The starting design, a 93-residue minibinder, sat against phosphopantetheine adenylyltransferase from Bacillota mainly through its third helix, with its fourth alongside.

Target sequence: MMNAVYAGSFDCYTNGHHDIVKKAAVLFDRLYIVIAVNSEKRRRYPAELMQTAIARTLENDGLTNCTVCIHDGVVADFCIENDIGYTIRGLRNRMDYDYEENIATVNKLIAPNLETVYFRADNNGISSSLIAELSKYRKDFSGLVPPAVNELLLRCESE

Starting sequence: SAEEKLLRLLYKGSREENIKFFRRQLKKAKKSARKNPENSDRLLELIRARERFLERLSEDDEEAFEKFLKAAVPFFKQFLDPEEFKELIKEYQ

Here is the predicted structure of the unmutated complex.
Amino acid sequence: MMNAVYAGSFDCYTNGHHDIVKKAAVLFDRLYIVIAVNSEKRRRYPAELMQTAIARTLENDGLTNCTVCIHDGVVADFCIENDIGYTIRGLRNRMDYDYEENIATVNKLIAPNLETVYFRADNNGISSSLIAELSKYRKDFSGLVPPAVNELLLRCESE
Amino acid sequence: SAEEKLLRLLYKGSREENIKFFRRQLKKAKKSARKNPENSDRLLELIRARERFLERLSEDDEEAFEKFLKAAVPFFKQFLDPEEFKELIKEYQ
């Protein structure tokens, strides 16, 4: 079976991330969306709330072969523990590739059977940092995130 | 070149010396990454993967040194300017 992981901070999850998920979900038997957390770094949005928002987004789009998880650790270990052969990354430009080659090399040293699959990122202007900045200044970001994520972010603004 | 000097140091050094050196540099990089949390996700991912690699590196693996080089050399090349790299080499000894 061809199972894959798409890992990221997802602080927050964007339409750019979701486009990659939709592309990958067509090609793999099961896709794990892994919220990669680091207890030593503060998140803008709680990982558990983001997990719920992503899960609702997957349901809304009918992506039944996708599961969202939280993992504090390296993605290669998650793949070994869950018998996952593929990790998914998005590429936008040459700088992304240099970084991605660096991490893929070490992931392969940890998990020799793990392969990295790259998808072209079609939405170059969408980043979690841009959305956080728009939120800080109370600007409209609803077109940049899935609806369930938009609801989460607006709740965080009111608090 | 700076890479050639690093390779000479790593080939000359013992396994224990090389691993201690690399761990020290990863710890320094982690502290630096925490000072800029907006841009730290990629850097922390690179560091954590290498820390985990070192934990899994077997003393009985005949390819251990080659694997160590694959993990260490690209990390130093990516994160050090020429002056930092020059000081890094001095710190090894």

On helix 3, Asp41, Arg42, Glu45, Arg48 and Arg52 formed salt bridges with target Lys41, Asp96, Arg89, Asp72 and Asp77, respectively. Binder Leu46, Ala49 and Phe53 lay over a nonpolar patch that included target Ile103, Val106, Leu109 and Ile110. All structures and outcomes here were computed, and none was tested experimentally.

Ala49→Phe, placed in helix 3 of the starting design, shifted predicted binding very unfavorably. Alanine had rested against target Val106, but the edited binder could not be positioned reliably, so no new contacts explained the loss. The starting sequence remained the working design.

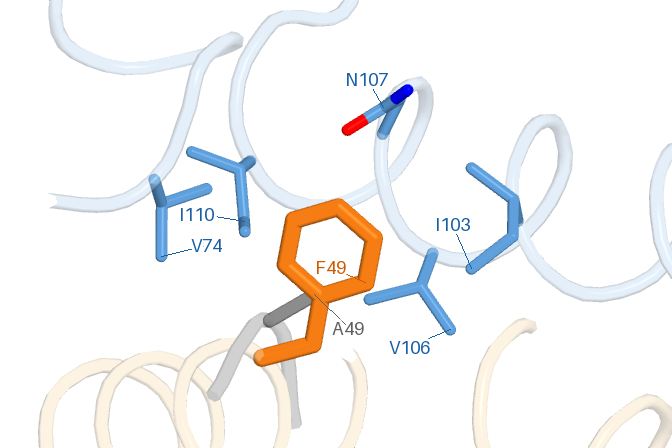
Ala49→Phe, with the old side chain gray, the new one orange, and target Val74, Ile103, Val106, Asn107 and Ile110 blue. Dashes in these pictures mark polar contacts in a single prediction; some don't hold up in repeat predictions, and the text doesn't count them.

With Arg50→Met in helix 3, predicted affinity roughly held, and the edit was not kept. Methionine preserved the packing against target Val106 but gave up a hydrogen bond to target Asn102, suggesting that this bond was dispensable or offset by small changes nearby.

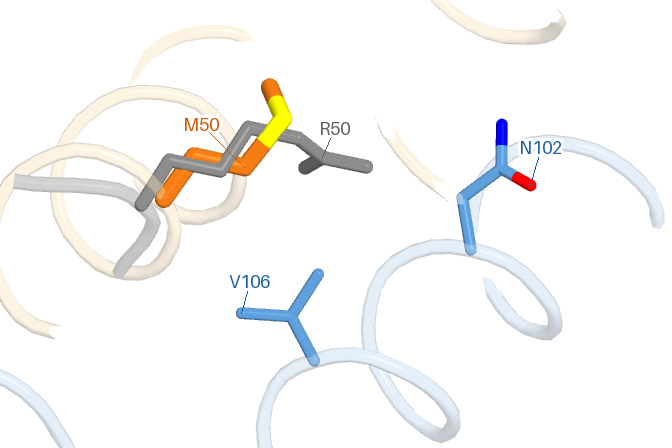
Arg50→Met beside target Asn102 and Val106.

Leu44→Trp/Ala49→Phe/Arg52→Tyr, all in helix 3, was predicted to bind more strongly than the working design and replaced it. Where leucine had only grazed the surface, tryptophan lay against target Asn38, Glu40 and Lys41. Phenylalanine reached beyond target Val106 to Val74, Ile103, Asn107 and Ile110, a largely nonpolar site suited to a ring. Tyrosine kept arginine's packing without its salt bridge to target Asp77. Since Ala49→Phe alone had fared badly, its fit apparently depended on one or both accompanying edits.

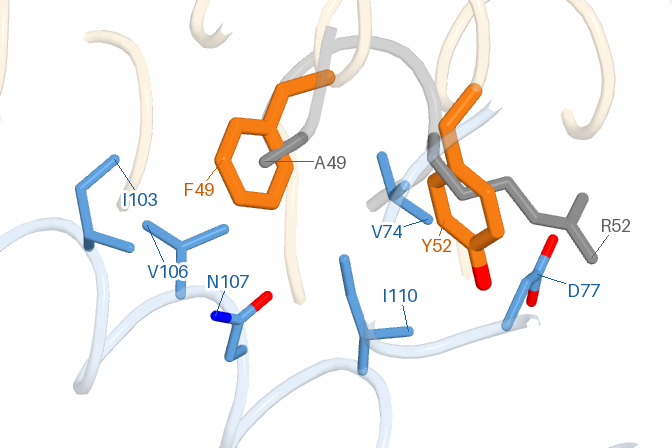
Ala49→Phe and Arg52→Tyr among target Val74, Asp77, Ile103, Val106, Asn107 and Ile110.

Had Glu45→Ala/Phe53→Leu been adopted in helix 3, the target would have been held far more weakly, by prediction. No dependable bound structure emerged. Glutamate had paired with target Arg89, hydrogen-bonded to Tyr99 and touched Ile103, whereas phenylalanine only brushed target Val106. Losing the glutamate was the likelier cause, though neither edit was tried alone.

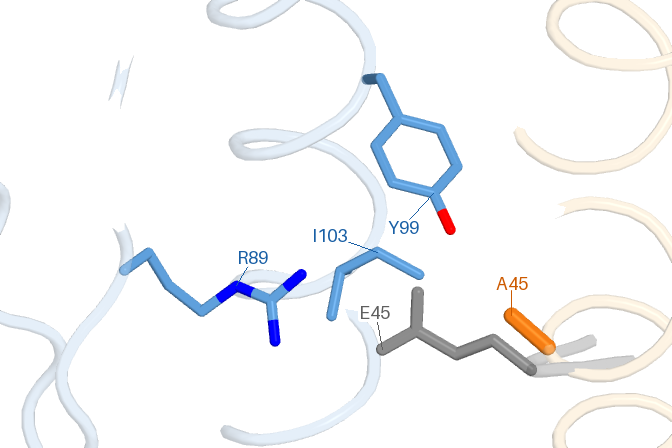
Glu45→Ala with target Arg89, Tyr99 and Ile103.

Arg48→Lys/Glu51→Asp, introduced into helix 3, moved modelled binding sharply for the worse and was dropped. Lysine kept arginine's contact with target Gly73 and added hydrogen bonds to the target backbone at Val37 and Gly73. The shorter aspartate lost glutamate's bond to target Asn38 while staying near negatively charged target Glu40. That uncompensated repulsion may have contributed, but the contacts did not fully explain so large a loss.

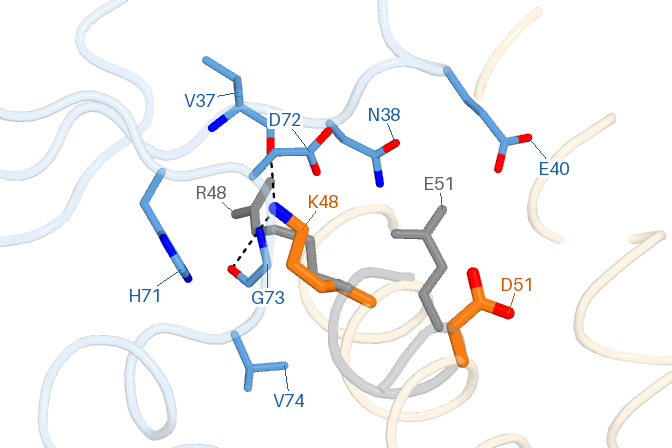
Arg48→Lys/Glu51→Asp near target Val37, Asn38, Glu40, Asp72 and Gly73.

As a result of Gln78→Leu in helix 4, predicted affinity increased, and the edit was carried forward. Both side chains lay against target Asn102 and Thr105, and a backbone hydrogen bond to that asparagine now appeared. Leucine may have been easier to bury there than a polar amide.

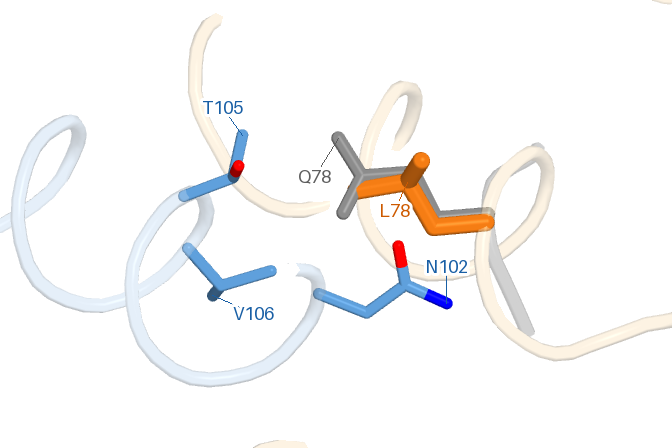
Gln78→Leu beside target Asn102, Thr105 and Val106.

Arg42→Met in helix 3 was about equivalent to the working design in predicted binding, so arginine stayed. Methionine still leaned on target Tyr99 but lost the backbone hydrogen bond there and the salt bridge to target Asp96. It also removed a positive charge near target Arg92, which perhaps balanced those losses.

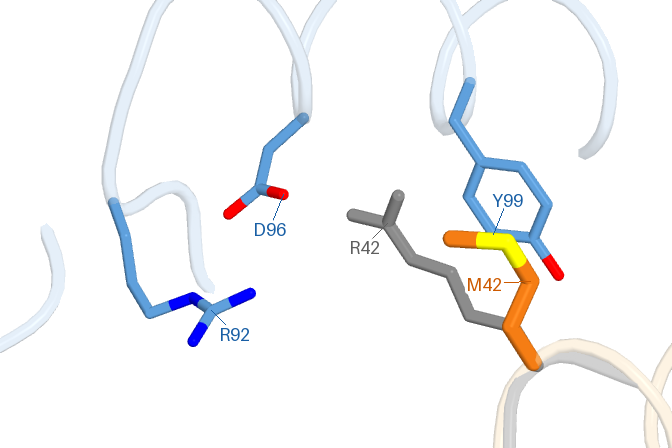
Arg42→Met with target Arg92, Asp96 and Tyr99.

Adopting Phe53→His/Ala71→Pro, in helices 3 and 4, was predicted to loosen the hold on the target greatly, and the pair was set aside. Neither original residue made more than glancing contact, yet the binder shifted, losing hydrogen bonds to target Ser9 and Asn38. Proline may have distorted helix 4, or the more polar histidine may have unsettled the binder's own packing.

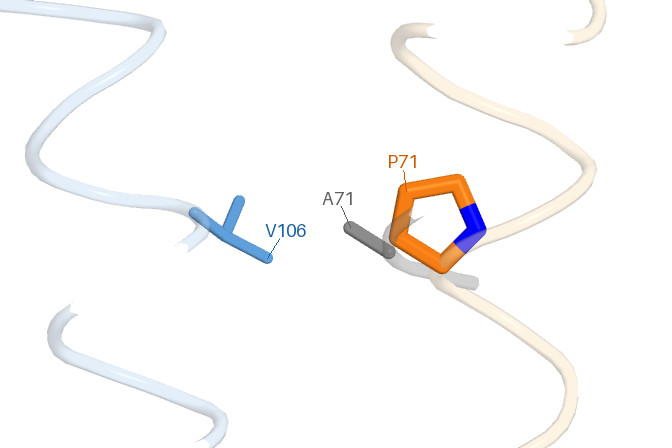
Ala71→Pro near target Val106, with the old binder overlaid on the new pose.

Phe79→Gln, placed in helix 4, shifted predicted binding unfavorably and was not retained. The ring had covered target Tyr99, Asn102 and Ile103, while glutamine scarcely reached the asparagine. That surface appeared to prefer a broad hydrophobic partner.

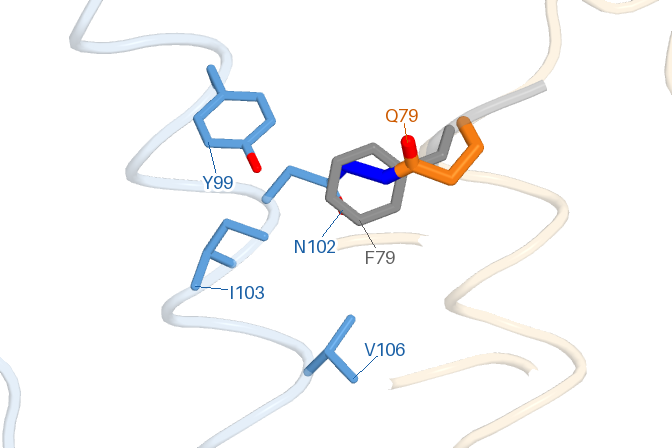
Phe79→Gln facing target Tyr99, Asn102, Ile103 and Val106.

After Phe49→Trp/Pro74→Leu, in helices 3 and 4, computed affinity stayed about level, leaving the working design unchanged. Tryptophan occupied much the same site as phenylalanine, exchanging target Ile103 for Ala76, while leucine made less contact with target Leu109 than proline had. The site seemed to tolerate a larger ring, at least in this pairing.

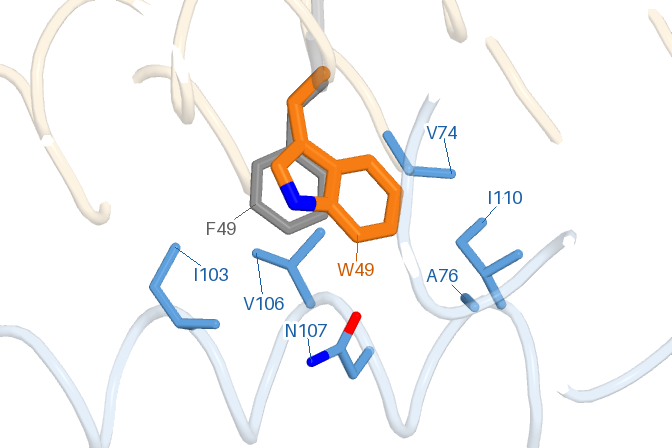
Phe49→Trp among target Val74, Ala76, Ile103, Val106, Asn107 and Ile110.

Leu26→Ile/Glu51→Gln came out stronger than the working design in predicted binding, and both edits were kept. Binder position 26, in helix 2, had no lasting target contact before or after. In helix 3, glutamate had sat near the like charges of target Glu40 and Asp72. Neutral glutamine kept the hydrogen bond to target Asn38 and added one to Glu40. Binder Arg48 regained its salt bridge to target Asp72, although binder Arg34 lost its own to target Glu40. Relief of repulsion was a plausible explanation, but the edits were not separated.

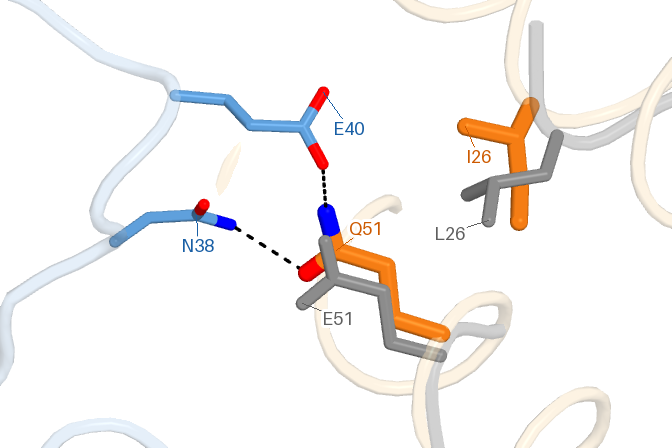
Glu51→Gln and Leu26→Ile, shown with target Asn38 and Glu40.

Had Asp41→His/Arg48→Ala/Phe79→Leu been adopted across helices 3 and 4, the expected hold on the target would have been weaker. Histidine lost aspartate's bonds to target Ser9 and Lys41, alanine lost the salt bridge to target Asp72, and leucine no longer reached target Ile103. Any of these could have contributed.

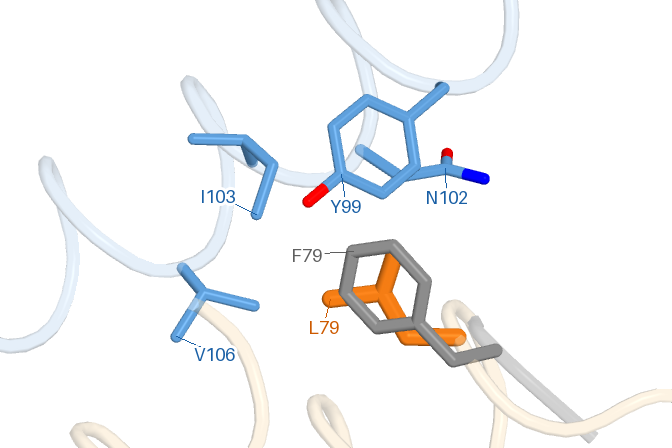
Phe79→Leu facing target Tyr99, Asn102, Ile103 and Val106.

Asp41→Tyr, placed alone in helix 3, moved predicted binding unfavorably and was dropped. Aspartate had hydrogen-bonded to target Ser9 and paired with target Lys41, whereas tyrosine merely skimmed the lysine. As with histidine, a ring seemed a poor substitute for a compact negative charge.

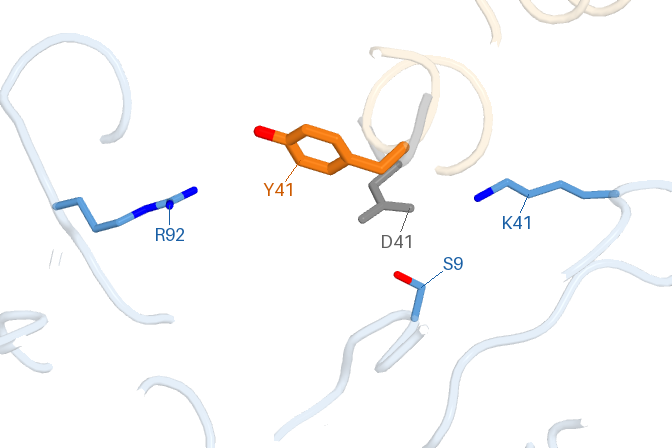
Asp41→Tyr near target Ser9, Lys41 and Arg92.

Following Arg56→Lys in helix 3, modelled affinity was essentially unchanged, and arginine stayed. By this stage it only brushed target Asp77, and lysine made no persistent contact, so there was probably little to lose.

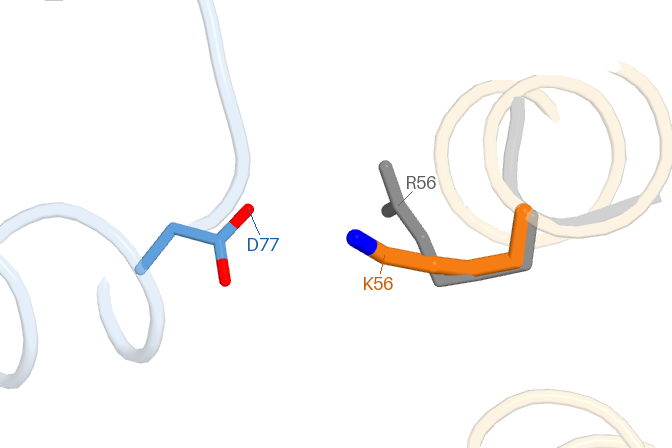
Arg56→Lys beside target Asp77.

Ala71→Asn in helix 4 was far weaker than the working design in predicted binding and was rejected. Alanine had lightly touched target Leu109 and Ile110. Asparagine settled against that leucine, but binder Leu78 lost its hydrogen bond to target Asn102 and its contact with Thr105, and binder Tyr52 left target Asp77. Together with the proline design, this suggested a need for a small, helix-favoring residue.

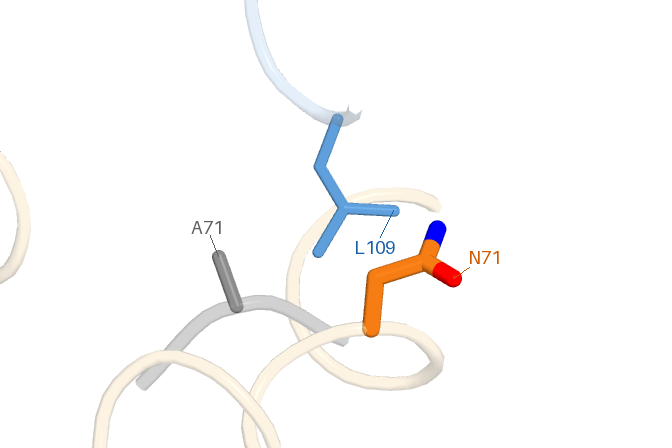
Ala71→Asn near target Leu109, with the old binder overlaid on the new pose.

The best design overall carried Leu26→Ile/Leu44→Trp/Ala49→Phe/Glu51→Gln/Arg52→Tyr/Gln78→Leu. It was predicted to bind far better than the start, with a confidently modelled interface.

Final sequence: SAEEKLLRLLYKGSREENIKFFRRQIKKAKKSARKNPENSDRLWELIRFRQYFLERLSEDDEEAFEKFLKAAVPFFKLFLDPEEFKELIKEYQ

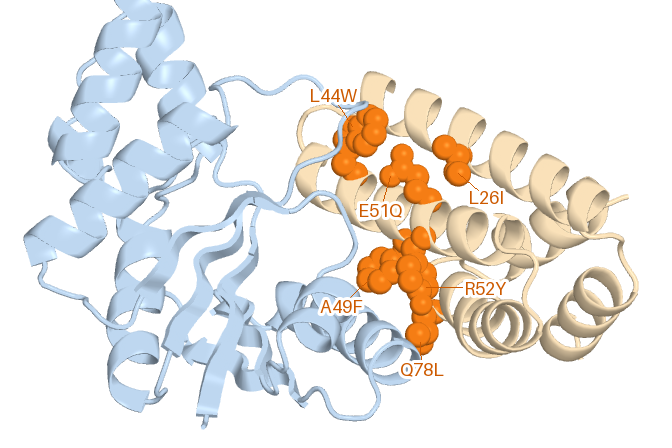
The final complex, with the target pale blue, the binder pale orange and the side chains that differ from the start as orange spheres.

The predictions favored a hydrophobic center built from binder helices 3 and 4: an aromatic ring at 49 against target Val74, Val106 and Ile110, phenylalanine at 79 over target Tyr99 and Ile103, and leucine at 78 beside target Asn102 and Thr105. The ring at 49 was favored only in designs that also had binder Trp44 and Tyr52. Around that center, they favored binder Asp41 for target Ser9 and Lys41 and, on the evidence of combined edits, binder Glu45 for target Arg89, Arg48 for target Asp72 and neutral Gln51 for target Asn38 and Glu40. Binder positions 42, 50 and 56 tolerated the substitutions tried. The changes to avoid were a ring at 41, a polar side chain at 79, a poor helix former at 71 and, less certainly, an acid at 51.